Client: The target is a transcriptional regulator protein from Hyphomicrobiales.

Target sequence: MALETTRFDIQNYIKTHEDQTGYLDAVLEDGDPALIAAAIGDIARARGASQFAKDSGLSRETIYKVFRPGGNPTLDTIAKAVKVLGLRLSLAPASNSTKGPI

Starting nanobody, numbered sequentially along the chain: QVQLQESGGGLVQPGSSLRLSCAASGFTFKFYFLHWVRQAPGKGPEWVSIINDKLGIINYATSVKGRFSISRDNPSKTLYLQMNSLRPEDSAVYYCARTRDSYIDLDDWDSYDYRGQGTQVTVSS

In silico complex, binder last:
């Protein structure tokens, strides 16, 4: 029996704009802030870090520094990054007595 | 607290089928990448399958592709592995597991932030 050692890289699964926004949407529904910064970084890598930097107005160095596990991007940095994806930051009321998605 | 509990293992003959279950709690089940990983005596972990329905991601190790099928049921928060045409080399403890990172080595236990206690599958003639 031979199991091929497999590296998993999300970039292979989020090549289109729709995949990228769906990925970020799924991470945002979970609400774990540790995952949100990393997801934006994954999307930046998938789109090309240099191009993402040009489109967002952020430096490549800033993108690598703050959009990773354990990163702490500023609100301004997040807003610039998601605007590239055709999104904007918004807030919604917490659900009454019901917790989390399914 | 994140919990994963596997069940459905057993002793079966070659060519048989089994369906493993993994009951999940303590996290938003439908958004995480979930895996089946198996470990035979004296071997390291061997990745079997991955699923994330929201992203349309399902994949299998080459050794099980075409025989095993991963699925999940969101209302019951249960992950499944349907194993068909079982072979003696499929004998192992089967774990359901969750990954923490987006770039990982699937055959390394350190890649998974949680796993269950495992369920034994034994295929013998």

Consultant: Every structure and change in binding discussed here is a computed prediction, not a measurement.

Client: Is predicted binding gained or reduced with L106A and D107Q, in the binder's CDR3?

Consultant: The starting design has no reliable pose, so its contacts are unknown. Predicted binding is reduced. The mutant is not placed reliably either, so contacts cannot explain the cost of trimming the leucine and removing the charge.

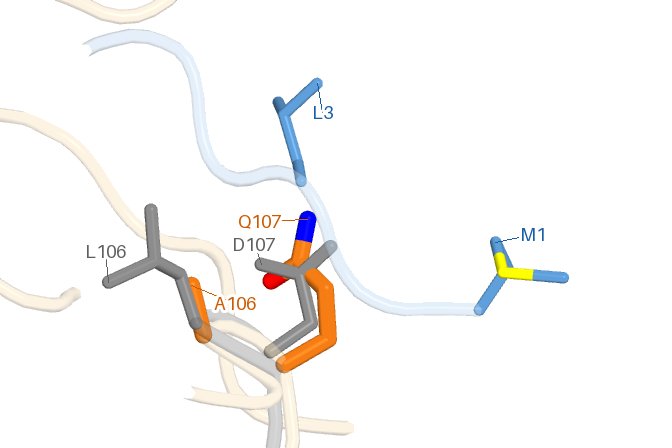
L106A and D107Q near target M1 and L3, with the old binder overlaid on the new pose, old side chains gray, new ones orange and target residues blue. Here and below, any dashes link polar atoms that lie close in one sampled model; only those that persist from model to model count as bonds in the text.

Client: Estimate whether K30F in CDR1 with I104Q in CDR3 improves, impairs or maintains binding.

Consultant: It likely impairs it. One position turns aromatic and the other polar, but no dependable pose emerges to show why that hurts.

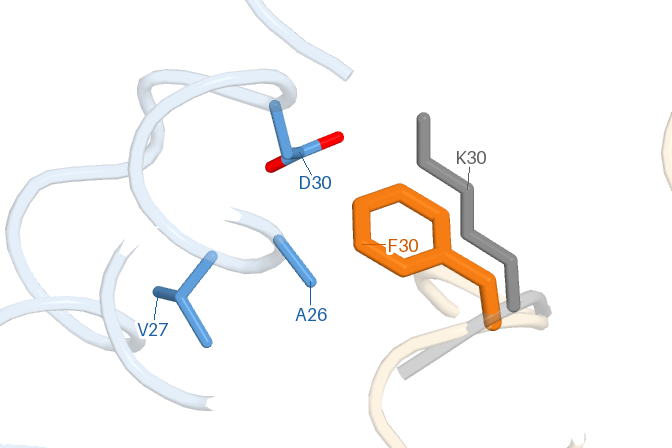
K30F near target A26, V27 and D30, with the old binder overlaid on the new pose.

Client: Do Y32M, I50R and D105S, one in each CDR, compromise binding relative to the start?

Consultant: Yes, they are predicted to. This more positively charged mutant also lacks a settled pose.

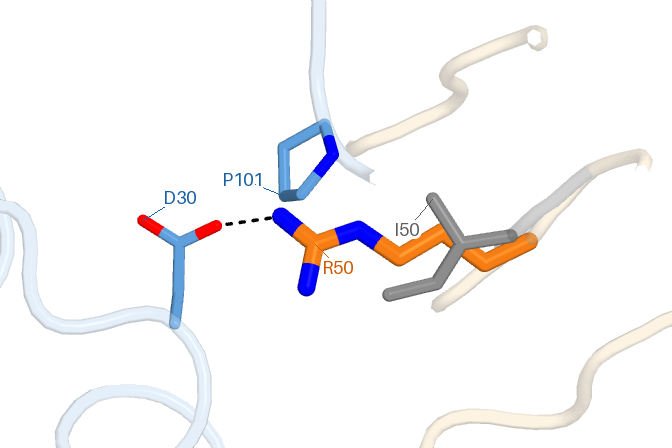
I50R near target D30 and P101, with the old binder overlaid on the new pose.

Client: Does the CDR3 mutant with I104F and L106I lose or gain affinity?

Consultant: Neither, by prediction, so the start stays. A pose does appear, though: binder F104 rests against target F8, and binder I106 against target T6. Each pair shares a backbone hydrogen bond, suggesting that CDR3 lines up along the target's strand.

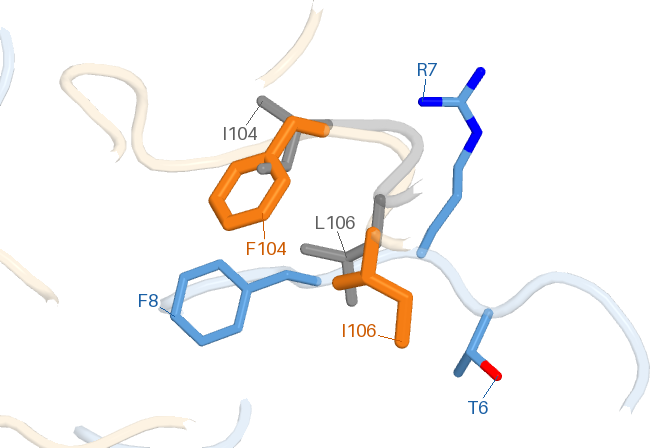
I104F and L106I with target T6, R7 and F8.

Client: Is binding gained or reduced with K30V in CDR1 and Y103D in CDR3?

Consultant: Reduced, in the prediction. The mutant is more negative and loses a ring, but its placement is too uncertain to offer a reason.

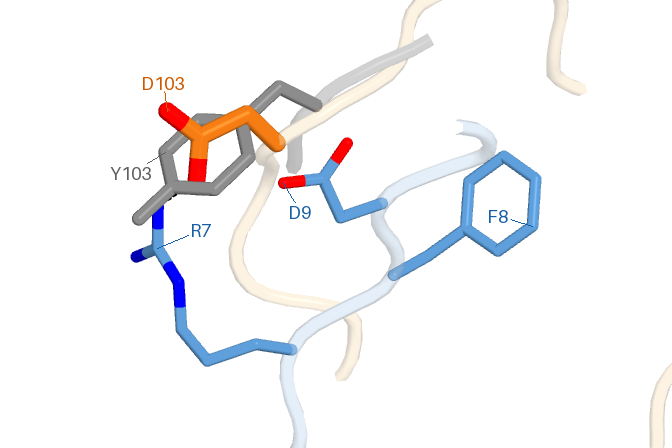
Y103D near target R7, F8 and D9, with the old binder overlaid on the new pose.

Client: Estimate what F33Y in CDR1, together with I104F, does to binding.

Consultant: It likely improves it, and this becomes the best design so far. Both new rings contact target F8, and binder F104 also pairs with its backbone. Both mutants with a clear pose share F104, so aromatic packing there may anchor the loop, though neither replacement is tested alone here.

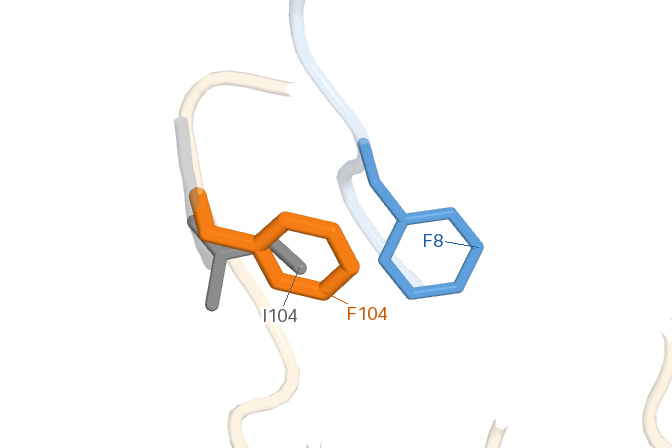
I104F with target F8.

Client: Do K54R in CDR2, plus S102H and Y103F in CDR3, compromise that design?

Consultant: Binder K54 touches target A26 and forms a salt bridge with E29. Binder S102 hydrogen-bonds to the target's I10 backbone and D42, while binder Y103 bonds to target R7 and touches D9. Yes, predicted binding suffers badly, and the pose becomes uncertain. Histidine may crowd the serine's space, and phenylalanine lacks tyrosine's hydroxyl, but the three effects cannot be separated.

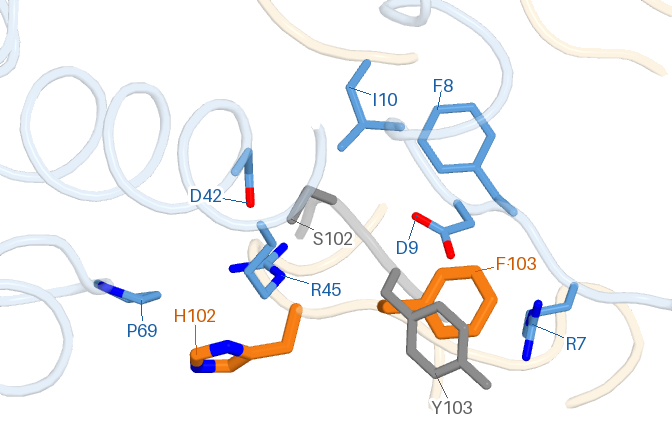
S102H and Y103F laid onto the earlier design's pose, with target R7, F8, D9, I10, D42, R45 and P69.

Client: Does the CDR2 mutant with K54H and I57V lose or gain affinity?

Consultant: Binder K54 pairs with target E29, and binder I57 lies against target F8 and Y13. The mutant loses a great deal of predicted affinity and has no trustworthy pose. A mostly neutral histidine would weaken the salt bridge, and valine offers the rings less surface.

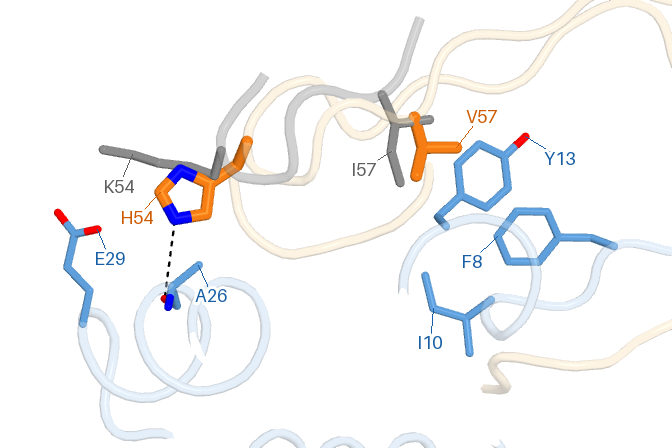
K54H and I57V with target F8, I10, Y13, A26 and E29.

Client: Is binding gained or reduced with F31Y and K54F?

Consultant: Binder F31, in CDR1, touches target E29 and D30, beside the salt bridge from binder K54. Predicted binding is greatly reduced, with no clear pose. All three mutants replacing K54 fall sharply, which suggests that lysine suits this acidic helix, although each carries other replacements.

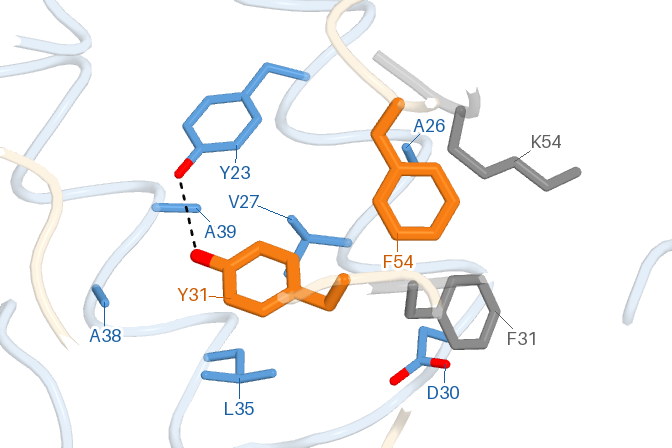
F31Y and K54F with target Y23, A26, V27, D30, L35, A38 and A39.

Client: Estimate whether Y33L with D107I improves, impairs or maintains binding.

Consultant: Binder Y33 contacts target F8, and binder D107 contacts target T6. The pair likely impairs binding and leaves the pose unresolved. Losing a ring beside target F8 is one possible cause, and making a polar loop position hydrophobic is another.

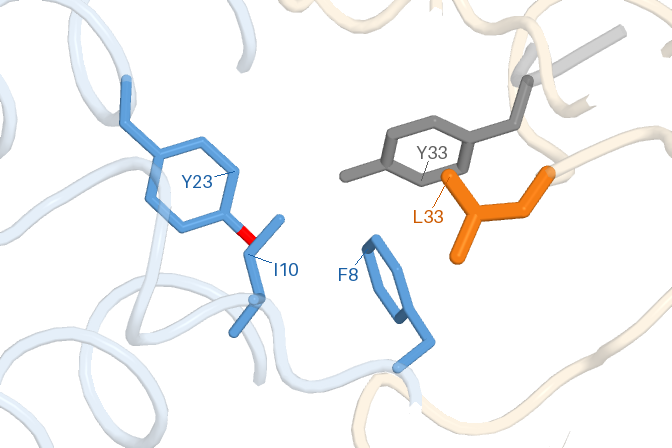
Y33L with target F8, I10 and Y23.

Client: Does L106H alone compromise binding relative to the best design so far?

Consultant: Binder L106 lies across target T6, R7 and F8, sharing a backbone hydrogen bond with T6. Yes, the predicted loss is large, and no firm pose remains. A flat, polar histidine probably cannot supply the hydrophobic packing that holds CDR3 against the strand.

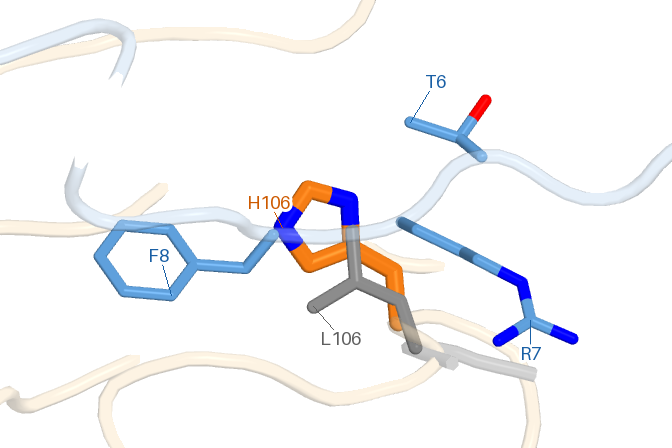
L106H with target T6, R7 and F8.

Client: Is binding gained or reduced with Y103R, D107N and W109F, all in CDR3?

Consultant: Binder Y103 contacts target R7 and D9, binder D107 touches target T6, and binder W109 has no lasting contact. Predicted binding is gained, and all three carry forward. Binder R103 now meets target D9 and R45, binder N107 only grazes target T6, and F109 still has no steady partner. A more positive binder may suit this largely acidic site, despite the like charge of target R45, but the contacts single out no cause.

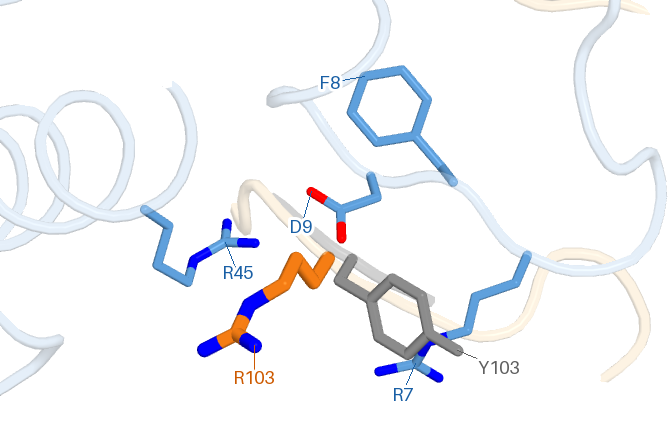
Y103R with target R7, F8, D9 and R45.

Client: Estimate the effect of F29G, in CDR1.

Consultant: Binder F29 makes no consistent contact with the target. The replacement likely improves binding greatly, and it is kept. The glycine merely brushes target D30, but neighbouring binder K30 gains packing against target E29 and a backbone hydrogen bond to target D30. Glycine probably lets the loop settle closer to the helix.

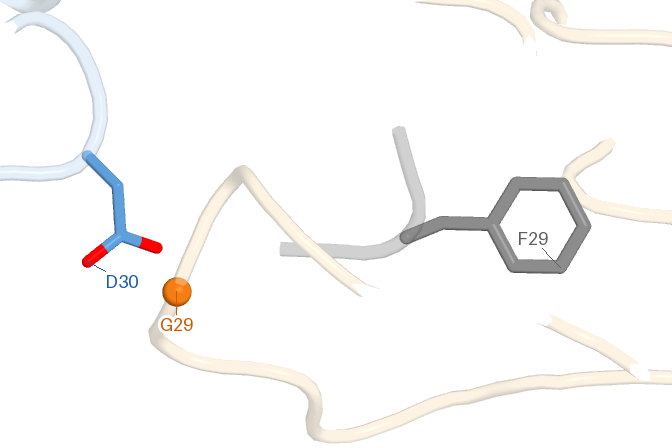
F29G near target D30, with the old binder overlaid on the new pose.

Client: Does the reversion Y33F compromise binding?

Consultant: Binder Y33 still sits against target F8. No, the mutant is predicted to match the best design so far, which keeps Y33. Phenylalanine contacts target F8 and I10, and binder K54 picks up a contact with target A26. The hydroxyl seems dispensable, hinting that I104F matters more in the earlier pair.

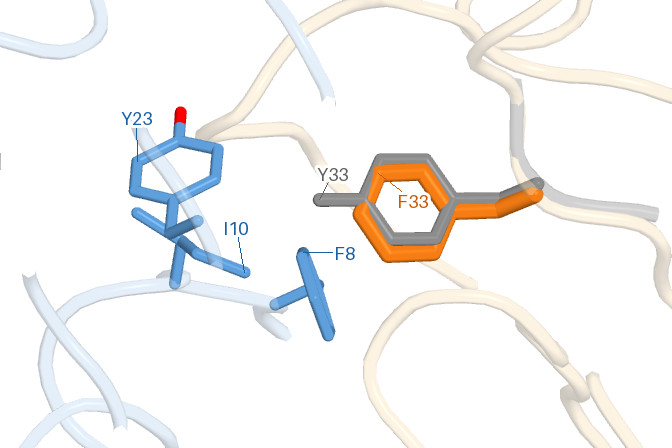
Y33F with target F8, I10 and Y23.

Client: Does the mutant with S102N, R103Y and L106I lose or gain affinity?

Consultant: Binder S102 bonds to target I10 and D42, binder R103 touches target D9 and R45, and binder L106 spans target T6 to F8. The mutant loses predicted affinity. Its N102 hydrogen-bonds to target Y23 and D42, and its Y103 to target D42, but its I106 touches only target T6. The backbone bonds to target I10 and T6 both disappear, and the new bonds apparently do not compensate.

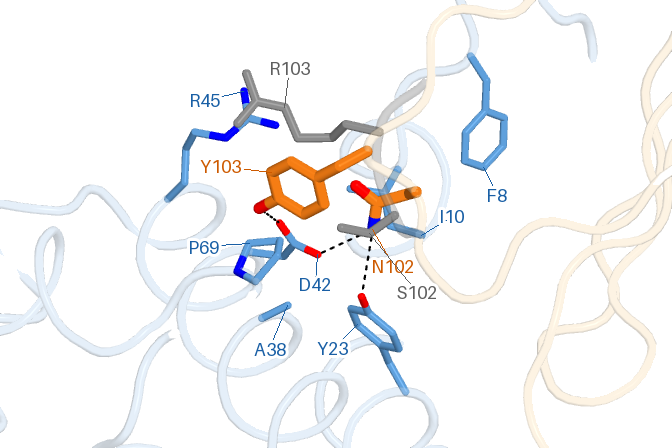
S102N and R103Y with target F8, I10, Y23, A38, D42, R45 and P69.

Client: Is binding gained or reduced when S102N and R103Y come with I57M instead?

Consultant: Binder I57 touches target Y13, and the other two start as just described. Predicted binding is reduced. Yet binder M57 reaches target F8 and Y13, binder N102 keeps the backbone bond to target I10, and binder Y103 bonds to target Q11, D42 and R45. Binder R100 does lose contact with target L35, but the contacts explain little. Both mutants share the larger asparagine, which may disturb how CDR3 sits.

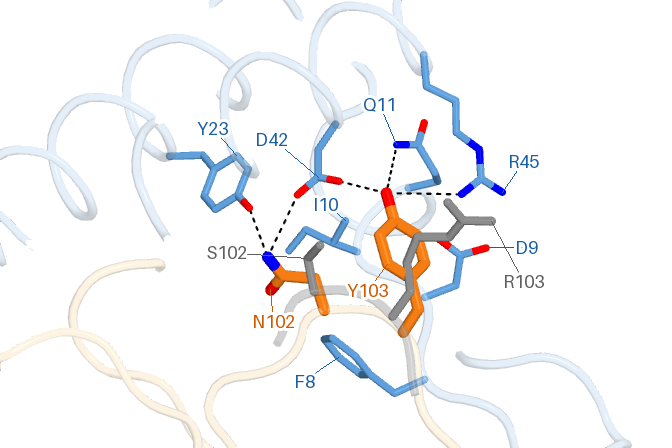
S102N and R103Y with target F8, D9, I10, Q11, Y23, D42 and R45.

Client: Estimate whether R103Y alone improves, impairs or maintains binding.

Consultant: The arginine lies against target D9 and R45. Tyrosine likely maintains binding, so R103 stays. The ring rests on target R7 and D9, apparently an even trade. This points suspicion at S102N or its companions I57M and L106I, and suggests that Y103R alone does not account for the earlier gain.

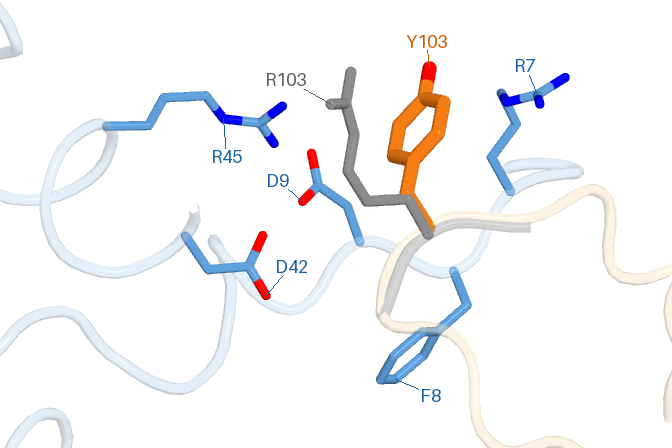
R103Y with target R7, F8, D9, D42 and R45.

Client: Do K30W and Y33M, in CDR1, compromise binding?

Consultant: Binder K30 contacts target E29 and hydrogen-bonds to target D30 and S95, while binder Y33 touches target F8. Yes, predicted binding drops steeply. Binder M33 still reaches target F8, but W30 scarcely meets target D30. A bulky, neutral ring probably suits this acidic patch poorly, though the methionine may contribute too.

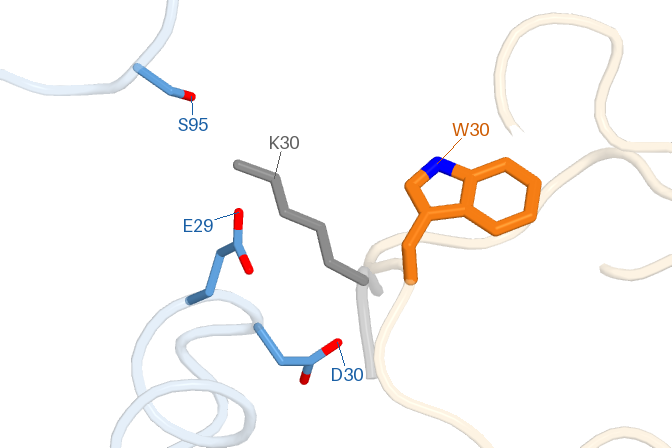
K30W with target E29, D30 and S95.

Client: Which design is best overall?

Consultant: The one carrying F29G, F33Y, Y103R, I104F, D107N and W109F. It is predicted to bind far better than the start, with a confidently modelled interface.

Its sequence: QVQLQESGGGLVQPGSSLRLSCAASGFTGKFYYLHWVRQAPGKGPEWVSIINDKLGIINYATSVKGRFSISRDNPSKTLYLQMNSLRPEDSAVYYCARTRDSRFDLNDFDSYDYRGQGTQVTVSS

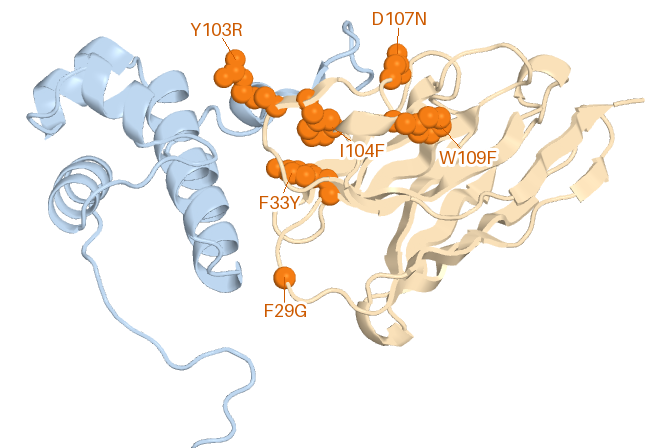
The whole final complex, with the target pale blue, the binder pale orange and side chains that differ from the start as orange spheres.

Client: What does this target want from a binder?

Consultant: The predictions favor a CDR3 that pairs backbones with the target, joining binder positions 102, 104 and 106 to target I10, F8 and T6. They favor a small serine at 102, phenylalanine at 104 and leucine at 106, while 103 accepts arginine or tyrosine. Target F8 is the hydrophobic centre, also covered by binder I50 and either phenylalanine or tyrosine at 33.

Around the target's acidic E29, D30 and D32, they favor positive partners, namely binder K30, K54 and R100, with glycine at binder 29 apparently helping CDR1 approach. Binder F31, L55 and I57 add hydrophobic packing against the helices.

The clearest thing to avoid is histidine at binder 106. Combined replacements also argue, less directly, against replacing either lysine, enlarging S102 or removing the ring at 33. Extra side-chain hydrogen bonds alone do not assure better predicted binding.